# A nanobody on the strands and helix of a mismatch repair protein

The nanobody covered a patch of a DNA mismatch repair protein from Cryobacterium, where an extended stretch near the N-terminus lay alongside strands and one face of a helix. Every structure and binding effect described here was computed, and none was measured.

Target sequence: MTTLIAPIARIRGREFIPVRERLWRVVDPLGAVIGYLECHAGIDGERYSARRIVFAMRTRDLGVFCRIEDAIDCFR

Starting nanobody: EVQLVESGGGLVQAGGSLRLSCVASGITSSLVFMAWYRQPPGNERDWVATILGSLTDYADSVKGRFTVSRDNAKNTLYLQMNSLEPEDTATYYCWDGINGIWGQGTLVTVSS

A model of the two together, with the target as the first chain:
Amino acid sequence: MTTLIAPIARIRGREFIPVRERLWRVVDPLGAVIGYLECHAGIDGERYSARRIVFAMRTRDLGVFCRIEDAIDCFR
Amino acid sequence: EVQLVESGGGLVQAGGSLRLSCVASGITSSLVFMAWYRQPPGNERDWVATILGSLTDYADSVKGRFTVSRDNAKNTLYLQMNSLEPEDTATYYCWDGINGIWGQGTLVTVSS
């Protein structure tokens, strides 16, 4: 039962599409890719980073957070 | 290795309720990013509900009727399904979004 259909998680009108383990592409309601969410394992526990696509293929780091909710809020 | 095992499915009449469970096992499961999906007979797997930290969201078709929740002490994700309709008939799967792992599914059949 191992399907390769990528699961989509939708939160606050944003879709989080898995790219690989611990990495999601963030998509707006119109289907545009607006950034990336990543989970990082660390010595002090998990951290969550958000990057927004600024122009063409370039990204800007929006921060690294202890709580996943704070990283998600970067895409409001 | 993370494993997800769903349970609680069965046959229920329309208007009834069921609670599904998804028990996670493994060294690194945190349940921080979890979702429920369902696959109706002969159809594609559809998103049902997501829990991300303290945030939740639901597909429009189940909003107000289904509630996703988590009990970290038991490493268990729940889906409370109320006011069930025949269109809710499907195999329900839990998904761990951090590890990219699916459960094997539990069948829910809602009769009219």
């Amino acid at each position: 039962m191992t399907t390769l259909i990528a699961p989509i998680a939708r939160i606050r009108g944003r879709e989080f599409i898995p790219v690989r383990e611990r990495l999601w592409r963030v998509v707006d309601p119109l289907g545009a890719v607006i950034g990336y969410l990543e989970c990082h394992a660390g010595i002090d526990g998990e951290r969550y980073s958000a990057r927004r696509i600024v122009f063409a293929m370039r990204t800007r780091d929006l921060g690294v957070f202890c709580r996943i909710e704070d990283a998600i809020d970067c895409f409001r | 290795e993370v494993q997800l095992v769903e349970s609680g499915g069965g046959l229920v009449q329309a208007g009834g309720s069921l609670r599904l469970s998804c028990v996670a096992s493994g060294i690194t499961s945190s349940l921080v990013f979890m979702a429920w999906y369902r696959q109706p007979p002969g159809n594609e797997r559809d998103w049902v509900a997501t829990i991300l930290g303290s945030l939740t969201d639901y597909a429009d078709s189940v909003k107000g009727r289904f509630t996703v929740s988590r009990d970290n002490a038991k490493n268990t994700l729940y889906l409370q399904m109320n006011s069930l309709e025949p269109e809710d008939t499907a195999t329900y799967y839990c998904w761990d979004g951090i590890n990219g792992i699916w459960g094997q599914g539990t069948l829910v059949t809602v009769s009219s």

Numbering runs sequentially along each chain, with no antibody scheme. Initially, the nanobody's CDR2 lay against the target's Ile11 and the helix residues Ile68, Glu69 and Ile72. CDR1 reached Ala9, Trp24 and Ile68, CDR3 met Pro7, Pro18, Arg22, Trp24 and Cys39, and the framework lined Pro7 to Arg10. Each mutant was built from and compared with the reference, the best design up to that point.

## CDR2 at the helix

Phenylalanine in place of Leu52, with leucine in place of Gly53, made the nanobody far less likely to bind, by the model. Leu52 had nestled among the target's Ile11, Ile68 and Ile72, while Gly53 grazed Ile68 and Glu69. The mutant could not be placed reliably. Added bulk probably crowded the helix, though either edit could have been responsible.

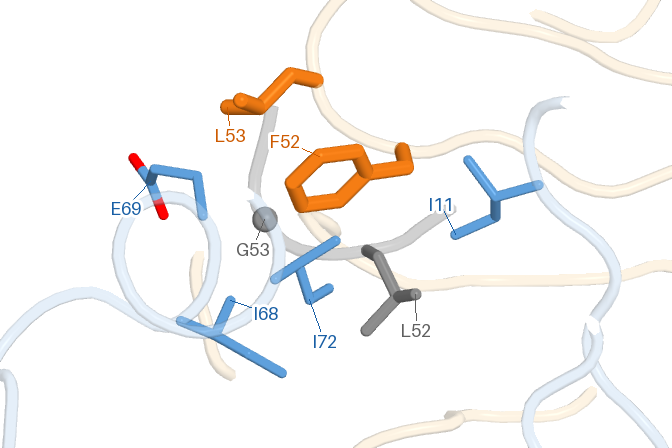
Phenylalanine for Leu52 and leucine for Gly53 near the target's Ile11, Ile68, Glu69 and Ile72, with old side chains gray, new ones orange and target residues blue. Here and below, any dashes link polar atoms that lie close in one sampled model; a bond that most other predictions lack is treated as absent in the text.

## CDR3 along the strands

Tyrosine in place of Gly97, together with lysine in place of Asn99, raised predicted affinity. The glycine had only brushed the target's Trp24, whereas the tyrosine rested on Pro7 and Ala9, plausibly covering exposed nonpolar surface. Lys99 replaced glancing contacts with a salt bridge to the target's Glu46, although it sat near the positive Arg22. Despite some lost contacts with Ile8 and Glu69, this mutant became the reference.

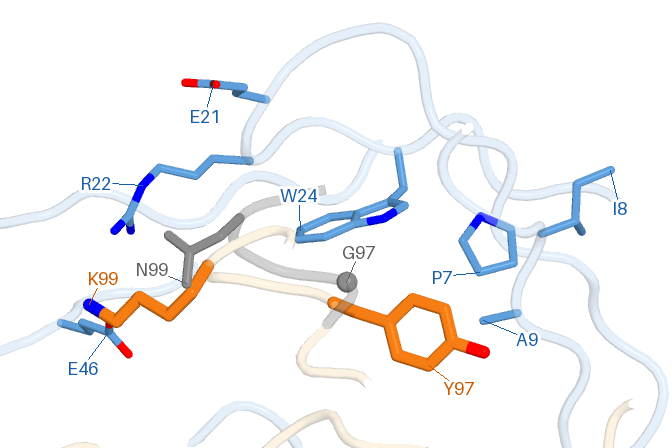
Tyrosine for Gly97 and lysine for Asn99, with the target's Pro7, Ala9, Arg22, Trp24 and Glu46.

Asparagine in place of Gly100 left predicted affinity about the same. A faint touch on the target's Thr3 gave way to equally faint ones on Ala6 and Glu21, as suits a peripheral position. Gly100 stayed.

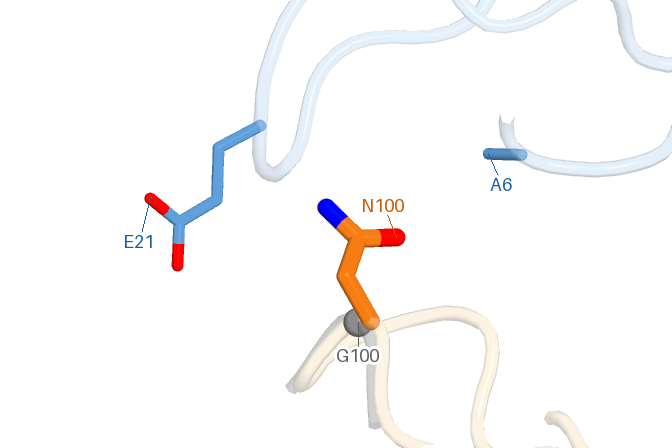
Asparagine for Gly100, beside the target's Ala6 and Glu21.

Valine in place of Tyr97 underperformed in silico and was dropped. It kept the target's Ala9 and picked up Trp24 but lost Pro7, and the salt bridge from the nanobody's Lys99 also disappeared. A short, branched side chain apparently could not substitute for the ring's reach.

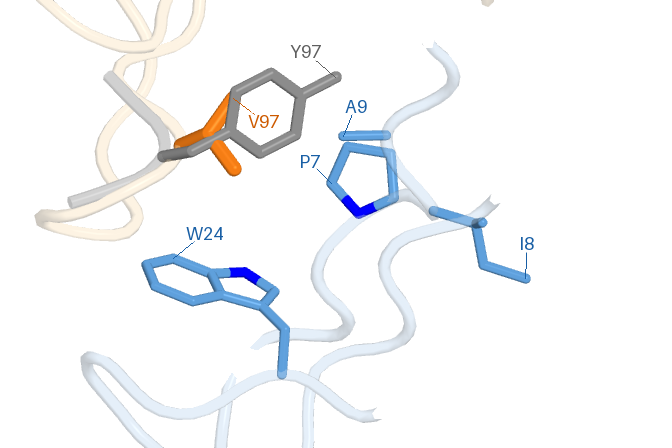
Valine for Tyr97, with the target's Pro7, Ile8, Ala9 and Trp24.

With leucine in place of Lys99, the nanobody was about as likely to bind, by the model. Leucine merely skimmed the target's Arg22, removing both the bridge to Glu46 and the close approach of like charges. Those effects may have cancelled, which suggested that tyrosine had supplied most of the earlier gain. Lys99 remained.

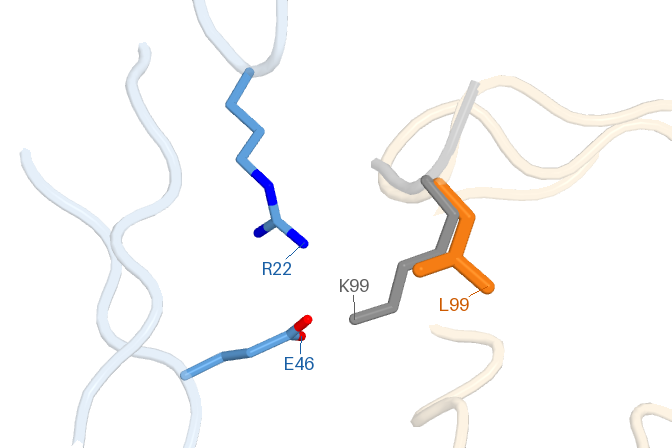
Leucine for Lys99, near the target's Arg22 and Glu46.

Glycine in place of Tyr97, paired with arginine in place of Lys99, was expected to hurt. Arginine reproduced the lysine's relationships with the target's Glu46 and Arg22. Glycine made a backbone hydrogen bond to Trp24 but left Pro7 and Ala9 without the ring, the likelier cause of the decline. Neither edit was kept.

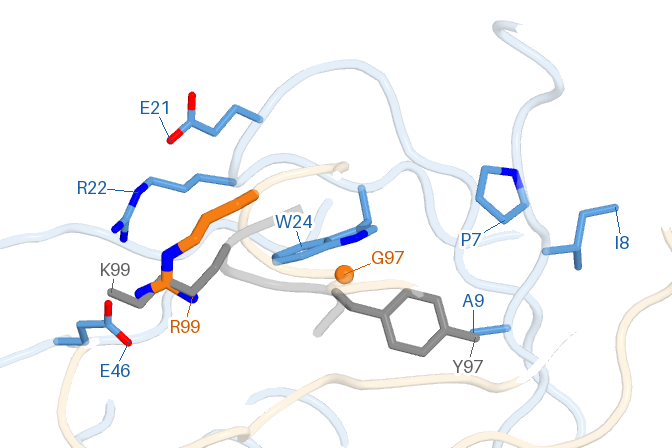
Glycine for Tyr97 and arginine for Lys99, with the target's Pro7, Ala9, Arg22, Trp24 and Glu46.

Leucine in place of Ile98 lowered predicted affinity. It retained the target's Cys39 and added Trp24, while the nanobody's Val32 came away from the target's Tyr48. These contacts did not readily explain the loss, though the different branching may have fitted less well. Isoleucine stayed.

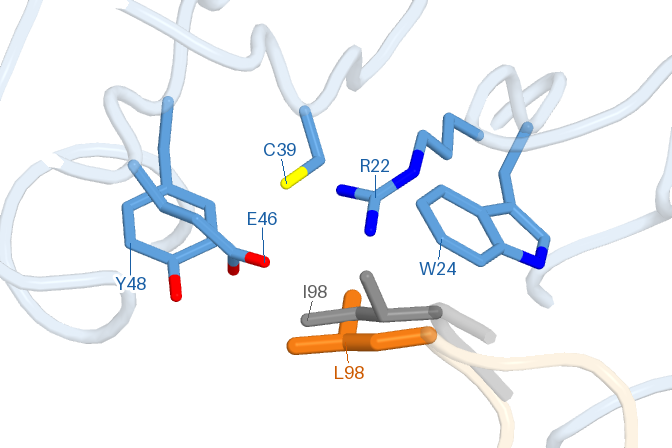
Leucine for Ile98, among the target's Arg22, Trp24, Cys39, Glu46 and Tyr48.

## The hydrophobic patch beneath CDR1 and CDR2

Valine in place of Leu52, combined with proline in place of Ile101, made no appreciable difference in silico. Valine held the target's Ile11, Ile68 and Ile72 but gave up Phe16, and neither residue at 101 touched the target consistently. Hydrogen bonds to the backbone of the target's Ile8 and Arg10 appeared as the bridge to Glu46 vanished. The reference stood.

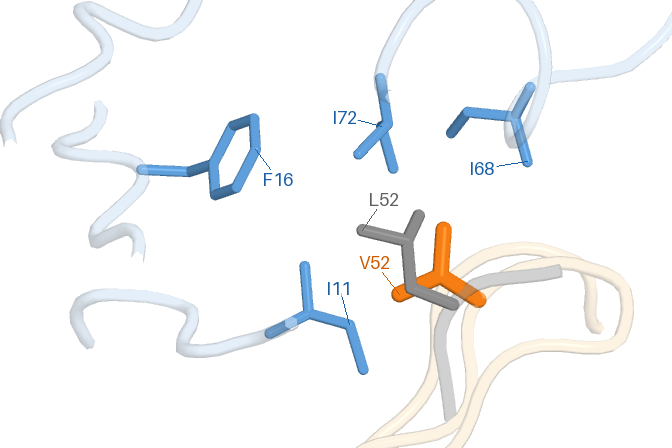
Valine for Leu52, against the target's Ile11, Phe16, Ile68 and Ile72.

Predicted affinity fell sharply with tyrosine in place of Phe33 and leucine in place of Ser54. Phe33 had lain among the target's Ala9, Phe16, Trp24 and Ile68, and Ser54 had bonded through its backbone to Glu69. No dependable binding arrangement emerged, and the pair was discarded. Burying a hydroxyl, or putting a greasy side chain beside the glutamate, could each have been costly.

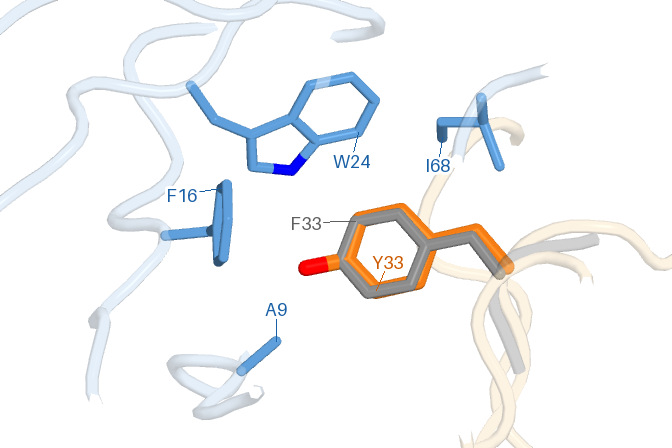
Tyrosine for Phe33, with the target's Ala9, Phe16, Trp24 and Ile68.

The mutant with valine in place of Phe33 and aspartate in place of Lys99 underperformed badly in silico and was set aside. Valine scarcely reached the target's Ile68 and lost the ring's other partners, while aspartate found no stable contact. Since leucine had been tolerated at 99, the vacated hydrophobic patch seemed the stronger suspect, although repulsion from the target's Glu46 may have contributed.

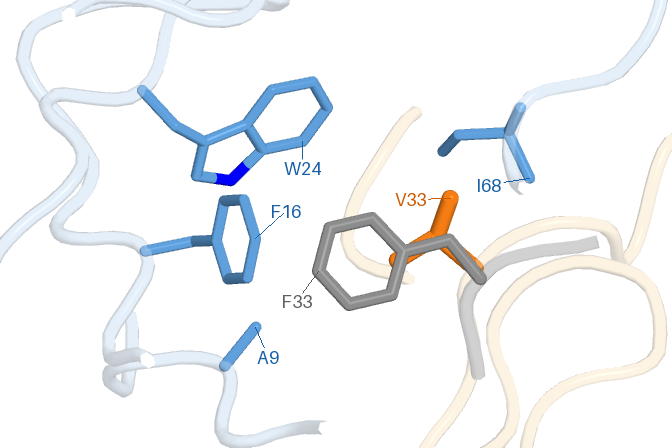
Valine for Phe33, facing the target's Ala9, Phe16, Trp24 and Ile68.

Methionine in place of Leu55, alongside serine in place of Tyr97, made binding less likely, by the model. Methionine extended beyond the target's Ile11 to Arg12, Glu69 and Ile72. Serine hydrogen-bonded to Trp24 but abandoned Pro7 and Ala9. The decline matched the other replacements of Tyr97, leaving methionine's own effect unresolved, and neither edit was adopted.

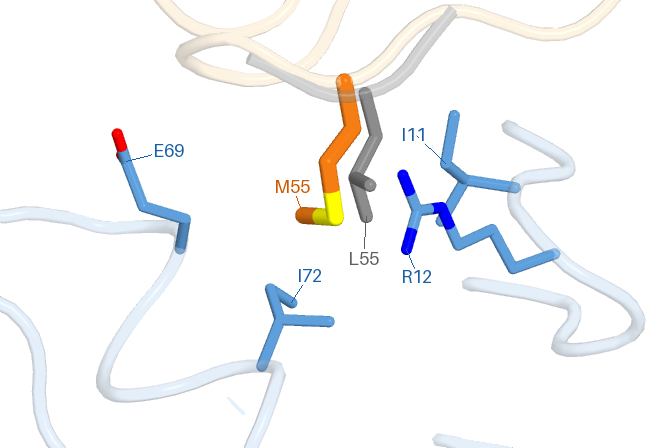
Methionine for Leu55, with the target's Ile11, Arg12, Glu69 and Ile72.

Valine in place of Leu52, this time alone, outperformed the reference in silico and replaced it. Valine again kept the target's three isoleucines and released Phe16. The nanobody's Phe33 shifted from Phe16 to Ile11, and Ser54 and Leu55 recovered contacts with the target's Glu69, so the shorter side chain may have let CDR2 settle against the helix. In hindsight, Pro101 had probably masked this benefit.

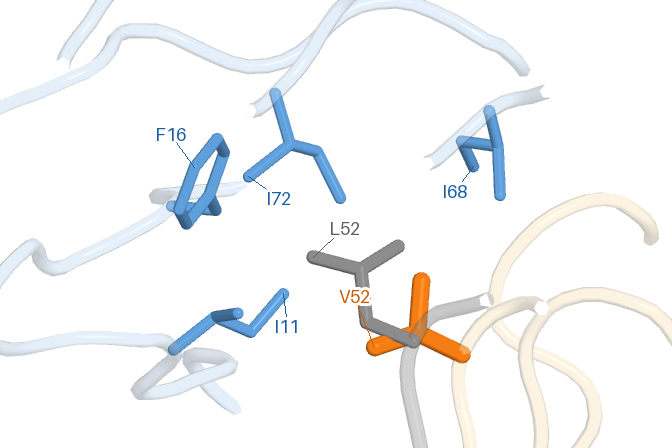
Valine for Leu52, beside the target's Ile11, Phe16, Ile68 and Ile72.

Glycine in place of Phe33, with asparagine in place of Ser54, was expected to hurt. Glycine forfeited the packing on the target's Ala9, Ile11, Trp24 and Ile68. Asparagine preserved the backbone hydrogen bond to Glu69 but lost the one from serine's side chain. Both losses could have mattered, and the reference was unchanged.

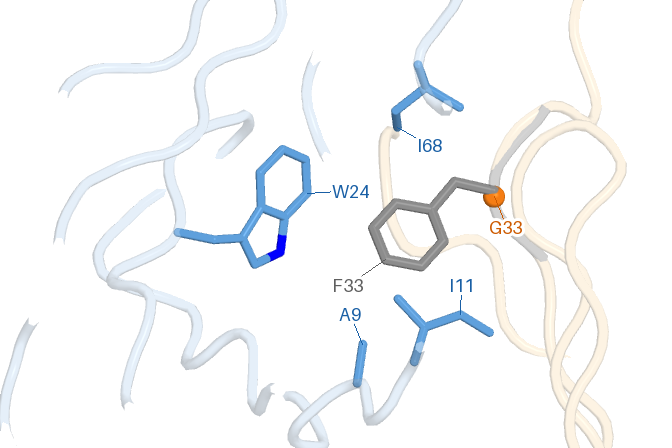
Glycine for Phe33, opposite the target's Ala9, Ile11, Trp24 and Ile68.

Valine in place of Phe33 and asparagine in place of Ile98 gave a much lower predicted affinity and were rejected. Of the ring's partners on the target, valine retained only Trp24. Asparagine kept Cys39 and hydrogen-bonded to Glu46, but let go of Arg22 and Trp24. The polar bond apparently could not repay the thinner packing at both sites.

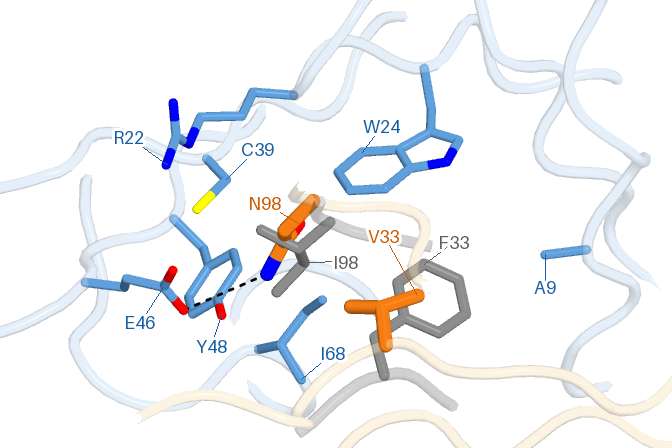
Valine for Phe33 and asparagine for Ile98, with the target's Ala9, Arg22, Trp24, Cys39, Glu46 and Ile68.

## The Pro7 to Ile11 stretch and the adjoining helix

Glycine in place of Val52, together with arginine in place of Trp95, was expected to help, and this mutant became the reference. Glycine only grazed the target's Ile11, Ile68 and Glu69, while arginine kept Pro7 but lost Ala6. The nanobody's Trp47 now lay on the target's Arg10, and Thr50 bonded to that residue's backbone and pressed on Ile11. Removing bulk may have allowed a closer fit along the strand, but neither edit could be credited separately.

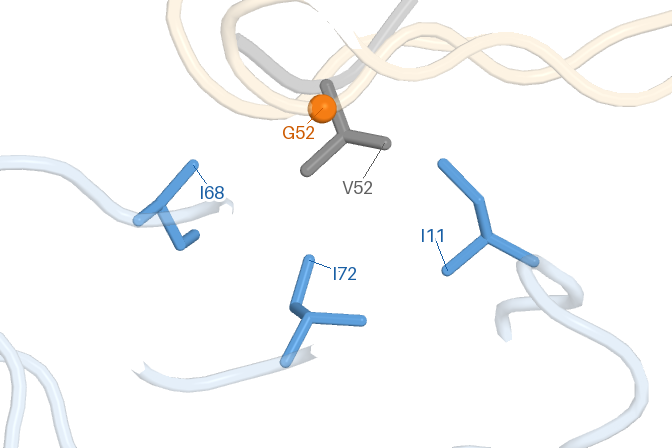
Glycine for Val52, near the target's Ile11, Ile68 and Ile72.

Aspartate in place of Thr50, with tyrosine in place of Gly53, left the nanobody much less likely to bind, by the model. Thr50 had supplied both packing and a hydrogen bond at the target's Arg10 and Ile11, and Gly53 had skirted Ile68 and Glu69. No convincing complex was obtained, so both were retained. A buried charge or a ring crowding the helix could have accounted for it.

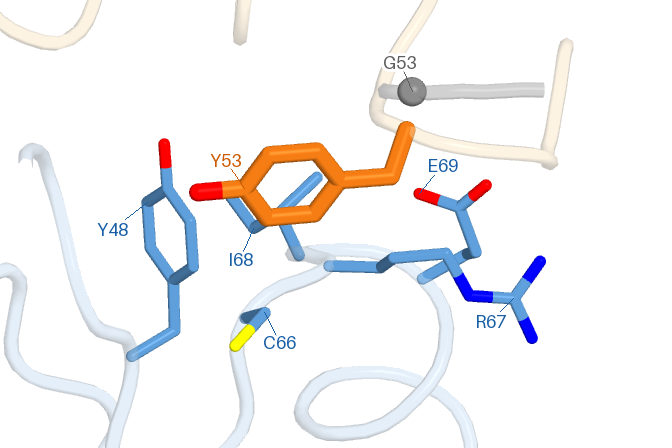
Tyrosine for Gly53, with the mutant laid onto the earlier design's pose beside the target's Tyr48, Cys66, Arg67, Ile68 and Glu69.

## What the target favored

The best design overall carried Gly52, Arg95, Tyr97 and Lys99. It far outperformed the starting nanobody in silico, and its interface was modelled with confidence.

Final nanobody: EVQLVESGGGLVQAGGSLRLSCVASGITSSLVFMAWYRQPPGNERDWVATIGGSLTDYADSVKGRFTVSRDNAKNTLYLQMNSLEPEDTATYYCRDYIKGIWGQGTLVTVSS

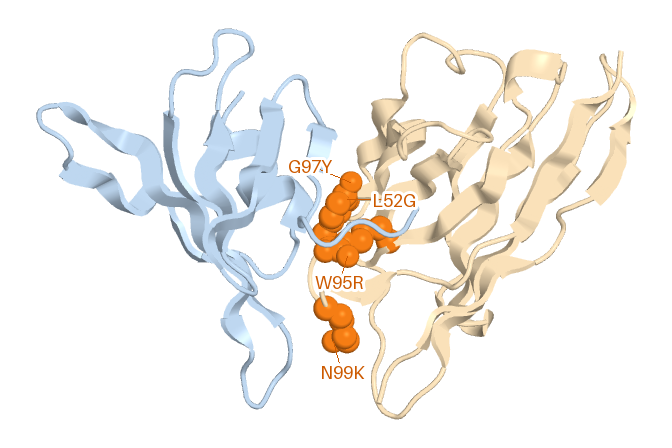
The whole final complex, with the target pale blue, the nanobody pale orange and side chains that differ from the start as orange spheres.

The predictions favored hydrophobic cover over the target's Ala9, Trp24, Cys39 and Ile68, provided by the nanobody's Phe33, Tyr97 and Ile98. Tyrosine at 97 and isoleucine at 98 each beat a single substitution. Every mutant lacking Phe33 also did worse, though always with a second edit.

Near the helix, the model preferred small residues at nanobody positions 52 and 53, with Ser54 hydrogen-bonding to the target's Glu69 and Leu55 covering Ile11 and Ile72. Along the target's Pro7 to Arg12, the favored design combined packing from Tyr37, Trp47, Arg95 and Trp102 with hydrogen bonds from Tyr37, Thr50 and Asp57 to the target's backbone. Positions 99 and 100 appeared more forgiving, and the salt bridge dispensable.

The predictions argued against enlarging positions 52 and 53, stripping the rings from 33 or 97, or trading hydrophobic packing for an isolated polar contact.